Designing a minibinder against a DNA-binding response regulator

The target is a DNA-binding response regulator from Actinomycetes, possibly only one domain of it. Proteins of this family commonly switch genes on or off in response to a signal. The binder is a minibinder of 67 residues. Every verdict on binding here is a forecast that rests on how good a modelled interface looks; the structures are computed too, and nothing has been measured.

Target sequence: MQCDRAMTATNATTSDASQVKVLVVDDEIVLADLLASALRYEGWEVTTAHTGADAVRLAREISPDLVVLDIMLPDFDGLEVLSKIRRNDPDISVLFLTAKDSIADRVEGLSAGGDDYVTKPFSLEEVVARLHALLRRSGSVVAPPSNELVVGDLRMDEDSHEVWRGEDPIKLTATEFELLRFFMENPRRVLSKPQILDRVWDYDFGGQANVVELYVSYLRRKIDKGRAPMIHTVRGVGYMLKVAEEN
Starting binder sequence: MRRFFSRDDVRELFRIFFRFAASSFRKIISSGSSEDAFAKVFLFFLLNRRFLKRVYRAYLRFERERR

Modelled complex:
């Protein structure tokens, strides 16, 4: 169990305004822009570079927390770029983009030093996940215990699909579980009916916004009834899960 | 990855994906080895199909709400 003590992690309360800075290095300009757009939607500040020389210069100027670095650049090998960046920032975390499995063996040795890699073509979701993992390893972000979500006295084991409200086990259908998971991943955020529909019912489920209302009702009956409510309706906007108020 | 998209986020991502598609087609047309270029582009869209589907659905929803 990790506590909130003298950790160097970003869960220190004063670091909430701190924005993770990412440098994306790839000579394919449109791909770099696409990747930057996806990472910006994570709430990160993203700068792009299209040559190794620009990457080294910008790394000095912005002091990024993360670098996404293509091995194949027009001027330098990406490993040379990393070496140059690390002269000024020895501990910087890097996610390599590579086109070849044989280059992966060279990068694998660097991963023992805290770096990671992704082969092209890549999933944007995978890149984001690996960047989050790199942040956790650097001590910048404290992750909750793996495979468990906790909001107040509501606890969910993502592997076993078991859920508790305080000491009370709560039995959910698969759909109810996914709905609750979405709420628990976004505590204190208002989720609109369209957002819920897209996340939980990942289909062309046209004209079915009332299914969201129905399943929120089911979920309320199971986790809120007889207890301090955690699922709230925000009229005209959507629904929100937040920590139950103490009596 | 973000768990939901705002209207501005959706519009920008959709525009960037269109730019990427256009750039990819130009490379295929100008390339002597169009088979490799096409396969690379196709696999990229396949790997990101769920993300693209979410963005497209959100775009259609926002378009309906605007009308």
């Amino acid at each position: 169990m990790q506590c909130d003590r003298a950790m160097t992690a970003t869960n220190a309360t004063t670091s909430d305004a701190s924005q993770v800075k990412v440098l994306v290095v790839d000579d394919e300009i449109v791909l770099a822009d696409l990747l930057a757009s996806a990472l910006r939607y994570e709430g990160w500040e993203v700068t792009t570079a299209h040559t190794g020389a620009d990457a080294v210069r910008l790394a000095r100027e912005i002091s990024p927390d993360l670098v996404v670095l293509d091995i194949m650049l027009p001027d330098f090998d990406g490993l040379e770029v990393l070496s140059k960046i690390r002269r000024n920032d020895p501990d910087i975390s890097v996610l390599f983009l590579t086109a070849k499995d044989s280059i992966a063996d060279r990068v694998e040795g660097l991963s023992a030093g805290g770096d990671d890699y992704v082969t092209k073509p890549f999933s944007l979701e995978e890149v984001v996940a690996r960047l989050h993992a790199l942040l956790r390893r650097s001590g910048s972000v404290v992750a909750p215990p793996s495979n468990e979500l906790v909001v107040g006295d509501l606890r969910m084991d993502e592997d076993s699909h078991e859920v508790w409200r305080g000491e009370d086990p709560i039995k959910l259908t698969a759909t109810e579980f996914e709905l609750l998971r979405f709420f628990m991943e976004n505590p204190r955020r208002v989720l609109s009916k369209p957002q819920i529909l897209d996340r939980v019912w990942d289909y062309d489920f046209g004209g079915q916004a009332n299914v969201v209302e129905l399943y929120v009702s089911y979920l309320r009956r199971k986790i809120d009834k007889g207890r301090a409510p955690m699922i709230h309706t925000v009229r005209g906007v959507g629904y929100m899960l937040k920590v139950a108020e103490e009596n | 990855m973000r768990r939901f998209f705002s209207r501005d986020d959706v519009r920008e991502l959709f525009r960037i994906f269109f730019r990427f598609a256009a750039s990819s087609f130009r490379k295929i047309i100008s390339s002597g080895s169009s088979e490799d270029a096409f396969a690379k582009v196709f696999l990229f869209f396949l790997l990101n199909r769920r993300f693209l589907k979410r963005v497209y659905r959100a775009y259609l929803r926002f378009e309906r709400e605007r009308r």

Where does the binder sit? Mostly along a target helix that offers V30, L31, D33, L34, S37, A38, R40, Y41 and E42, and beside it on a loop and helix start formed by P121, F122, S123, L124 and E125. Farther out lie E178, R199, V200 and D202. The surface is thus a greasy strip edged with charge, much of it acidic. The starting binder meets it with two helices. On helix 1, L13, I16, F17 and F20 face the strip; on helix 2, L43, F44, L47 and F51 do the same, while N48 and several arginines make polar contacts.

Each step changes the best design so far. A mutation is carried forward only if the prediction improves; otherwise the next step returns to the same design.

1. What happens when the binder's loop residue R2 and helix 1 residue L13 change together, R2→H and L13→A? The pair is predicted to be harmful, so neither is kept. In the best design so far, R2 only grazes the target's Y41 and E42, whereas L13 rests against Y41. The variant has no placement reliable enough to show its new contacts. Alanine is much smaller than leucine, so lost cover over Y41 may contribute, but the two mutations cannot be separated.

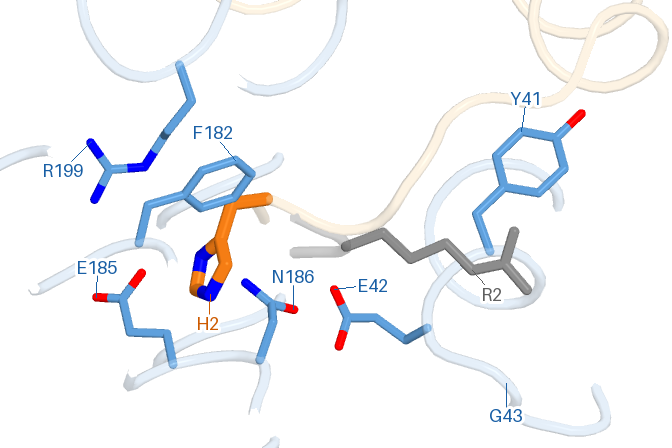
R2→H in close-up, with the old side chain gray, the new one orange, and target residues including Y41, E42 and N186 blue. Only one of the repeated predictions is pictured each time, with dashes for its possible hydrogen bonds; the description keeps to bonds found in a majority of the models.

2. Can helix 1 spare a single carbon at I16→V while helix 2 takes R50→Y? The prediction says this is harmful, and the best design so far stands. I16 packs against the target's L34, and valine is a slightly shorter side chain of the same greasy kind. R50 has no lasting contact to lose. Since the modelled pose of the variant is not dependable, the contacts do not settle which change matters.

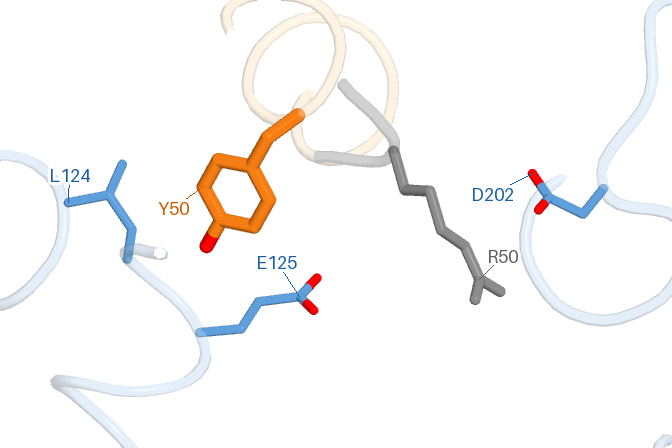
R50→Y in close-up, with target residues L124, E125 and D202.

3. Does R50→Y fare differently when its partner is R3→N, in the binder's first loop? This time the pair is predicted to be harmless: about level with the best design so far, and not carried forward. R3 merely brushes the target's N186, and N3 holds nothing steadily. The binder settles in a different pose, where Y50 packs against A38, Y41, L124, E125 and V128 and hydrogen-bonds to E42. Those gains probably offset contacts given up in the move.

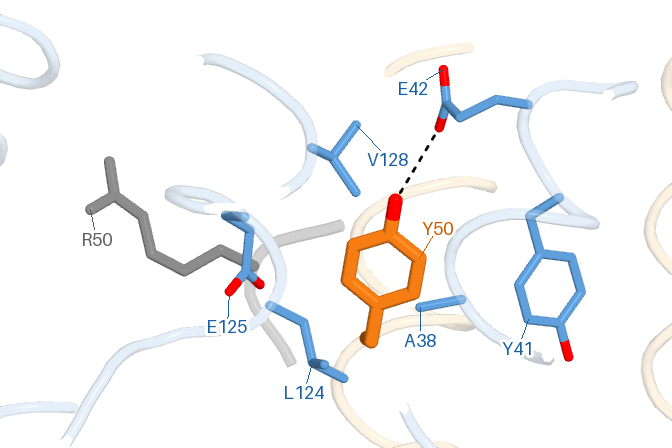
R50→Y in close-up, with target residues A38, Y41, E42, L124, E125 and V128.

4. How much does the ring at helix 2 position 51 matter, if F51→A is the only change? Removing it is predicted to be harmful, and F51 stays. The phenylalanine lies against the target's L124. Alanine keeps the greasy character but little of the size, so the likely loss is contact area over that leucine. The variant's own pose is too uncertain to show what remains.

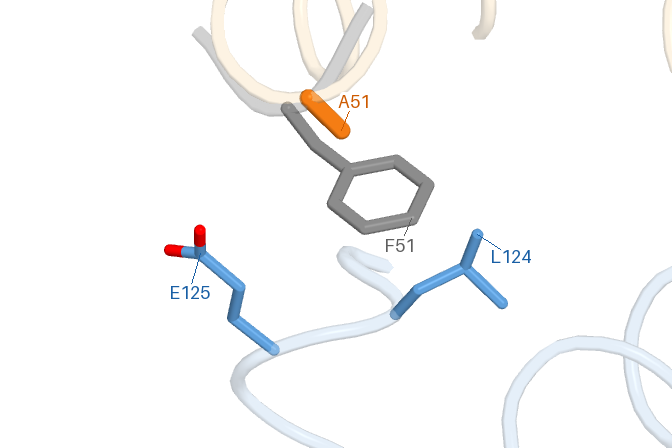
F51→A in close-up, with target residues L124 and E125.

5. What if a polar side chain takes the place of a greasy one in helix 2, with F44→N alone? Harmful, according to the prediction, and the mutation is dropped. F44 reaches the target's L34, P121 and F122, a wholly nonpolar trio. Asparagine is smaller and polar, and it probably gives these residues much less to pack against. No trustworthy pose is available to check this directly.

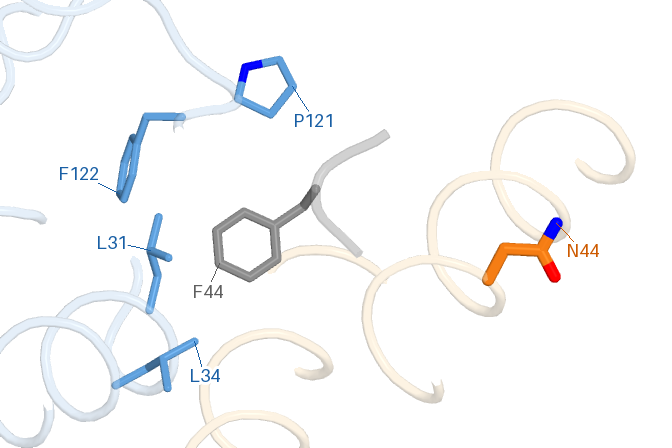
F44→N in close-up, with target residues L31, L34, P121 and F122.

6. Would a greasy but flexible side chain serve at the same place, with F44→M made alongside K53→E? This pair too is predicted to be harmful, and the best design so far is unchanged. F44 covers L34, P121 and F122 of the target, while K53 just grazes D202. Methionine is nonpolar but has no ring, and glutamate brings a negative charge near an acidic residue. Either could hurt; the step does not tell them apart, and the variant's pose is unclear.

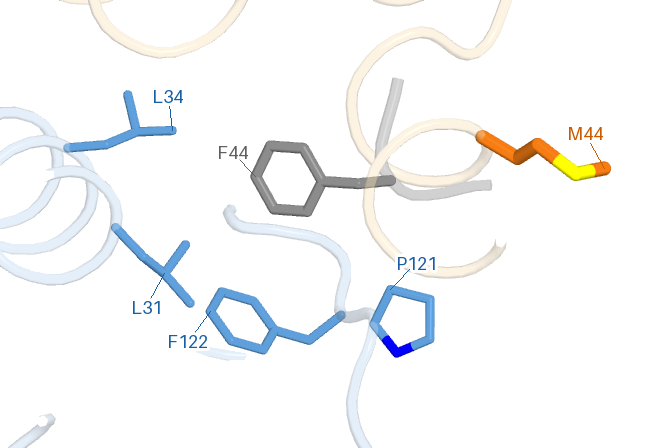
F44→M in close-up, with target residues L31, L34, P121 and F122.

7. What do two smaller side chains do near the start of helix 1, with F5→V and D9→S? Together they are predicted to be harmless, neither better nor worse in any clear way, so they are not carried forward. D9 packs on the target's Y41 and bonds to it through its own backbone; S9 only touches it lightly. As the pose shifts, V5 moves onto Y41, L13 reaches S37, F51 reaches A38, and R50 bonds to the backbone of V200. Against that, M1 leaves E125 and R57 loses its salt bridge with D198. Gains and losses seem to cancel.

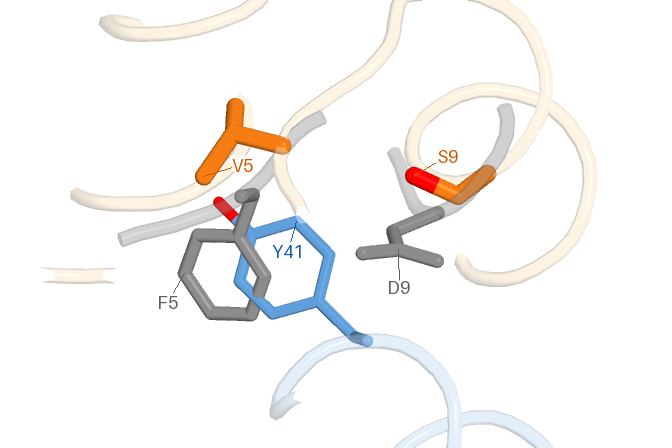
F5→V and D9→S in close-up, with target residue Y41.

8. How does the site receive two new acidic side chains on the binder, M1→E and K53→E? Poorly: the pair is predicted to be harmful and is left behind. M1 packs on the target's L124 and E125, and its backbone bonds to E42; K53 brushes D202. Both mutations put negative charge where the target already has acids, so repulsion is a reasonable suspicion. It remains one, because the variant has no dependable pose.

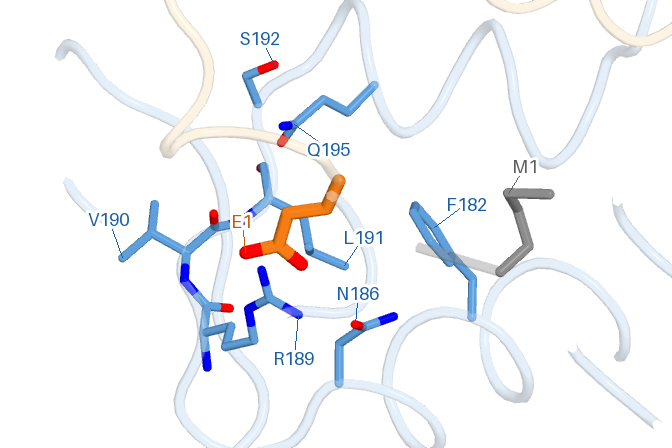
M1→E in close-up, with target residues including F182, N186, R189 and Q195.

9. What changes when each helix gains polarity at a greasy contact, through F20→Y on helix 1 and L43→R on helix 2? The two together are predicted to be helpful, and both are carried into the new best design so far. Y20 still packs on the target's V30, L31 and L34, and R43 still packs on P121. Nearby, I16 gains D33 and M1 loses E125. These contacts hardly explain the improvement; perhaps both sites tolerate polarity so long as the reach is kept. Which mutation helps more is unknown.

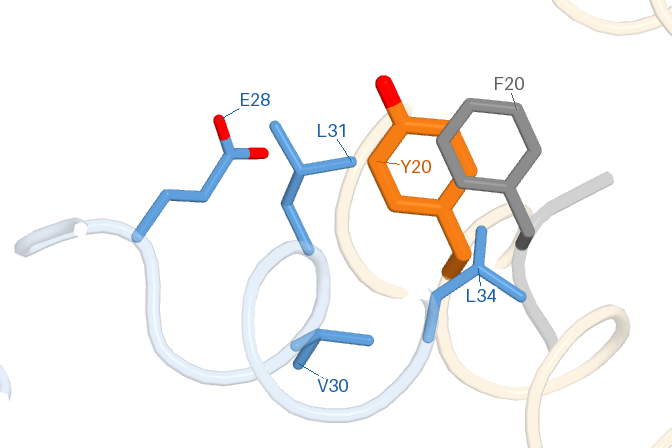
F20→Y in close-up, with target residues E28, V30, L31 and L34.

10. With tyrosine now at position 20, what does Y20→A do by itself? It is predicted to be severely harmful, and the tyrosine stays. Y20 covers V30, L31 and L34, three greasy target residues in one patch. Alanine has no ring and far less surface, so the patch is probably left largely bare. The model offers no confident placement for the variant.

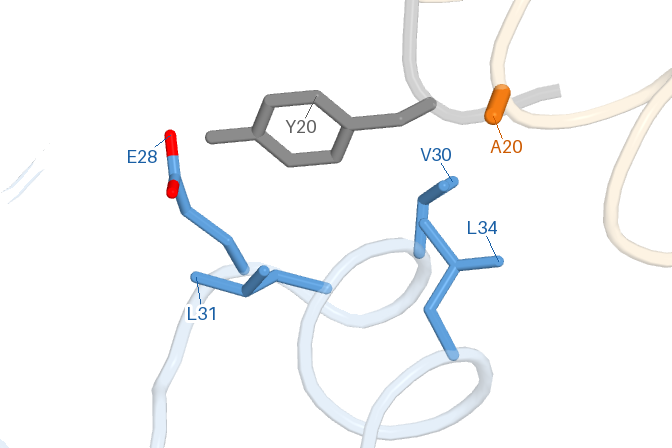
Y20→A in close-up, with target residues E28, V30, L31 and L34.

11. If tyrosine is accepted at position 20, is it also accepted at 17 on the same helix, in F17→Y with F5→M? The prediction is harmful, and the best design so far holds its place. M5 keeps F5's contact with the target's Y41. Y17 stays on L34 but no longer meets L124, as F17 does. The pose also shifts, so that D9 comes off Y41 and R19 loses its salt bridge with D33. Those losses fit the poorer prediction, though neither mutation can be singled out.

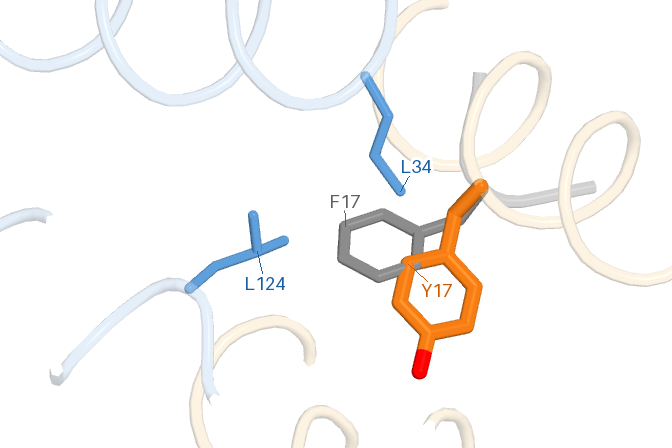
F17→Y in close-up, with target residues L34 and L124.

12. Can a polar position in helix 2 turn greasy, with N48→F made beside F4→N in the loop? The pair is predicted to be severely harmful, and neither goes forward. The side chain of N48 hydrogen-bonds to the target's backbone at F122 and L124, and it also packs on S123 and L124. Phenylalanine cannot make such hydrogen bonds, which may be much of the cost. F4 packs on F182, however, so its change may count as well.

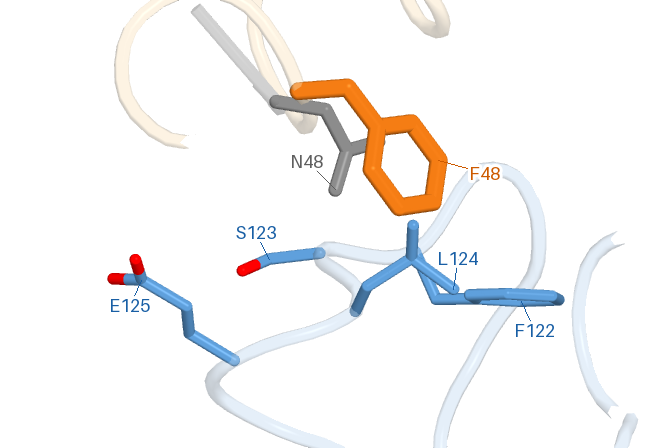
N48→F in close-up, with target residues F122, S123, L124 and E125.

13. Is bulk without a ring enough at position 20, in Y20→I made together with V10→P? The prediction is again strongly harmful, and the best design so far remains. Y20 sits on V30, L31 and L34 of the target; isoleucine is greasy but smaller and not aromatic. V10 touches nothing steadily, yet proline tends to disrupt a helix, so that change could do damage without losing any contact. The blame stays shared.

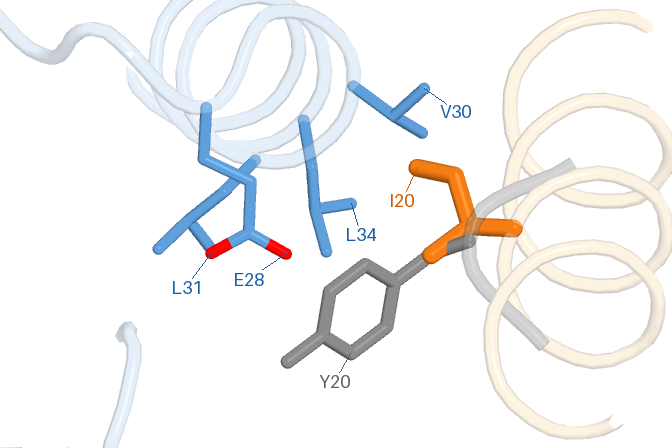
Y20→I in close-up, with target residues E28, V30, L31 and L34.

14. What follows from a larger side chain on helix 1 and a charged one on helix 2, I16→F with F51→R? A severely harmful result is predicted, and both are dropped. I16 packs on the target's D33 and L34, and F51 on L124. Arginine gives up the aromatic ring beside that leucine, while phenylalanine may be too bulky at position 16. With no reliable pose, the share of each is unknown.

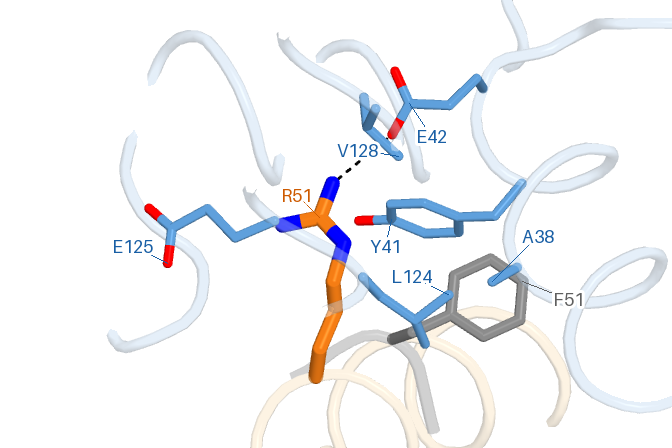
F51→R in close-up, with target residues A38, Y41, E42, L124, E125 and V128.

15. Does F44→N look any different now that the design around it has changed? It is still predicted to be harmful, this time by a wide margin, so F44 is kept. In the present best design so far, F44 packs on L31 as well as on L34, P121 and F122 of the target. A small polar side chain is again a poor match for four greasy neighbours, as far as can be inferred without a firm pose.

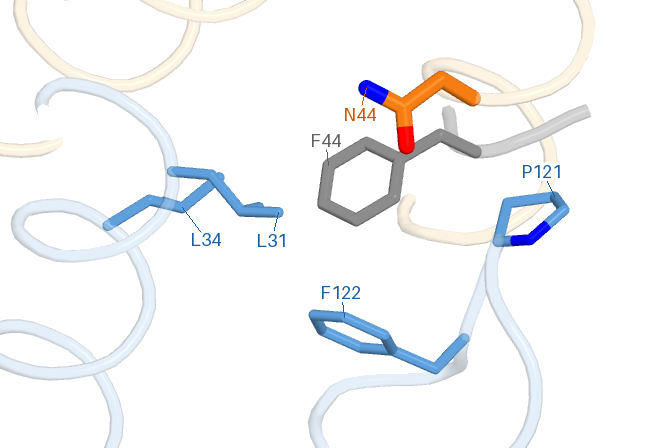
F44→N in close-up, with target residues L31, L34, P121 and F122.

16. What does an acidic side chain do at position 16, with I16→D alone? It is predicted to be helpful, and D16 joins the best design so far. I16 packs on the target's D33 and L34; D16 keeps both, adds S37 and hydrogen-bonds to it. That bond is a plausible reason for the gain, even with the like-charged D33 close by. The pose shifts too: L13 gains A38, F51 gains E125, V55 gains Y41, and F44 loses L31.

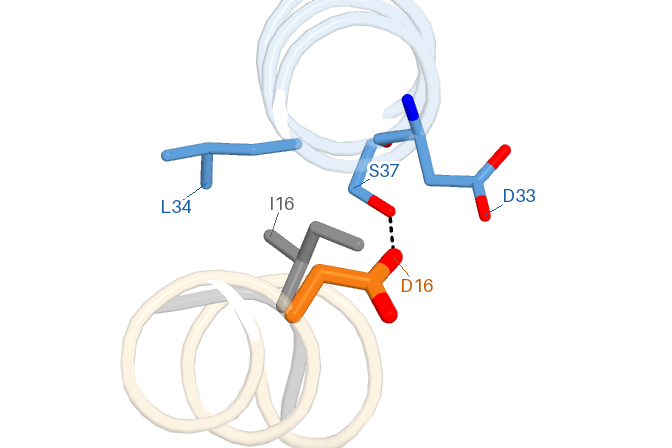
I16→D in close-up, with target residues D33, L34 and S37.

17. How do D9→L on helix 1 and F51→Y on helix 2 do as a pair? They are predicted to be helpful, and both are carried forward. D9 packs on the target's Y41, and L9 packs on both R40 and Y41. Y51 stays on L124 and E125, as F51 does, and adds a hydrogen bond to E42. Wider greasy contact and one new polar bond are likely contributors, though the pose shifts slightly and the step does not divide the credit.

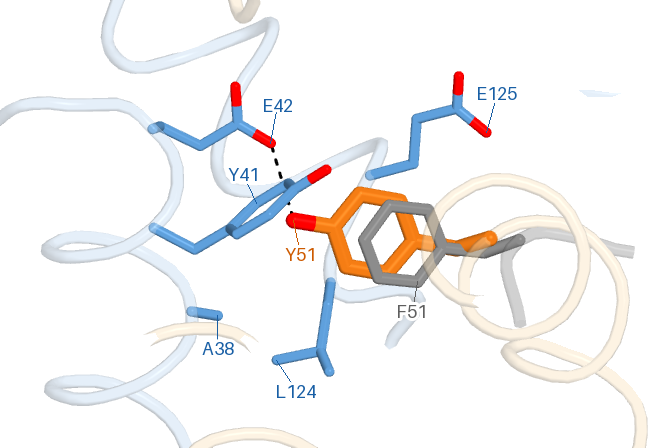
F51→Y in close-up, with target residues A38, Y41, E42, L124 and E125.

18. What does a positive charge do in the binder's first loop, with F4→R alone? It is predicted to be harmless, with no real change, so F4 stays. F4 has no steady contact in this design, and R4 just grazes the target's Q19 and G43. Elsewhere R50 loses its salt bridge with E178 but also moves away from the like-charged R199, which may roughly balance.

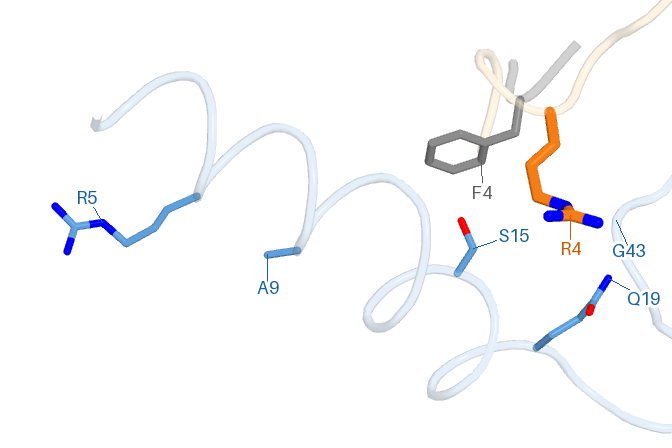
F4→R in close-up, with target residues R5, A9, S15, Q19 and G43.

The overall best is therefore the design from step 17, which differs from the start by D9→L, I16→D, F20→Y, L43→R and F51→Y. It is predicted to be far better than the starting binder, with a confidently modelled interface.

Final binder sequence: MRRFFSRDLVRELFRDFFRYAASSFRKIISSGSSEDAFAKVFRFFLLNRRYLKRVYRAYLRFERERR

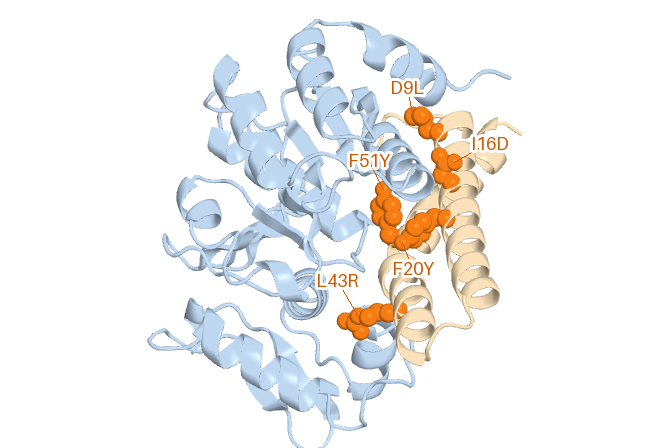
The whole final complex, with the target pale blue, the binder pale orange, and the side chains that differ from the start shown as orange spheres.

What, then, does this target want from a binder? The predictions favor large aromatic side chains over its greasy strip. At position 20, facing V30, L31 and L34, tyrosine does well and alanine alone is very costly. At 44, near L34 and P121, phenylalanine is favored: asparagine fails twice, and methionine fails in a pair. At 51, beside L124, an aromatic ring is favored, and tyrosine can also bond to E42.

Polar groups pay where they find a partner. Aspartate at 16 bonds to S37, and asparagine at 48 bonds to the backbone of F122 and L124. Leucine at 9 suits R40 and Y41, and arginine is accepted at 43 against P121, though both arrive in pairs. Arginines and a lysine also face the target's acids: R19 meets D33, K27 meets E28, R54 meets E125, R50 meets E178 and R49 meets D202. No step replaces any of these except R50, whose change to tyrosine gives mixed results, so keeping them is sensible rather than proven.

What is best avoided? Shrinking the aromatic contacts is, and so, more tentatively, is adding acids near E42, E125 or D202. D16 shows that an acid can still suit a spot where it gains a hydrogen bond. Position 4 appears to matter little in the final design.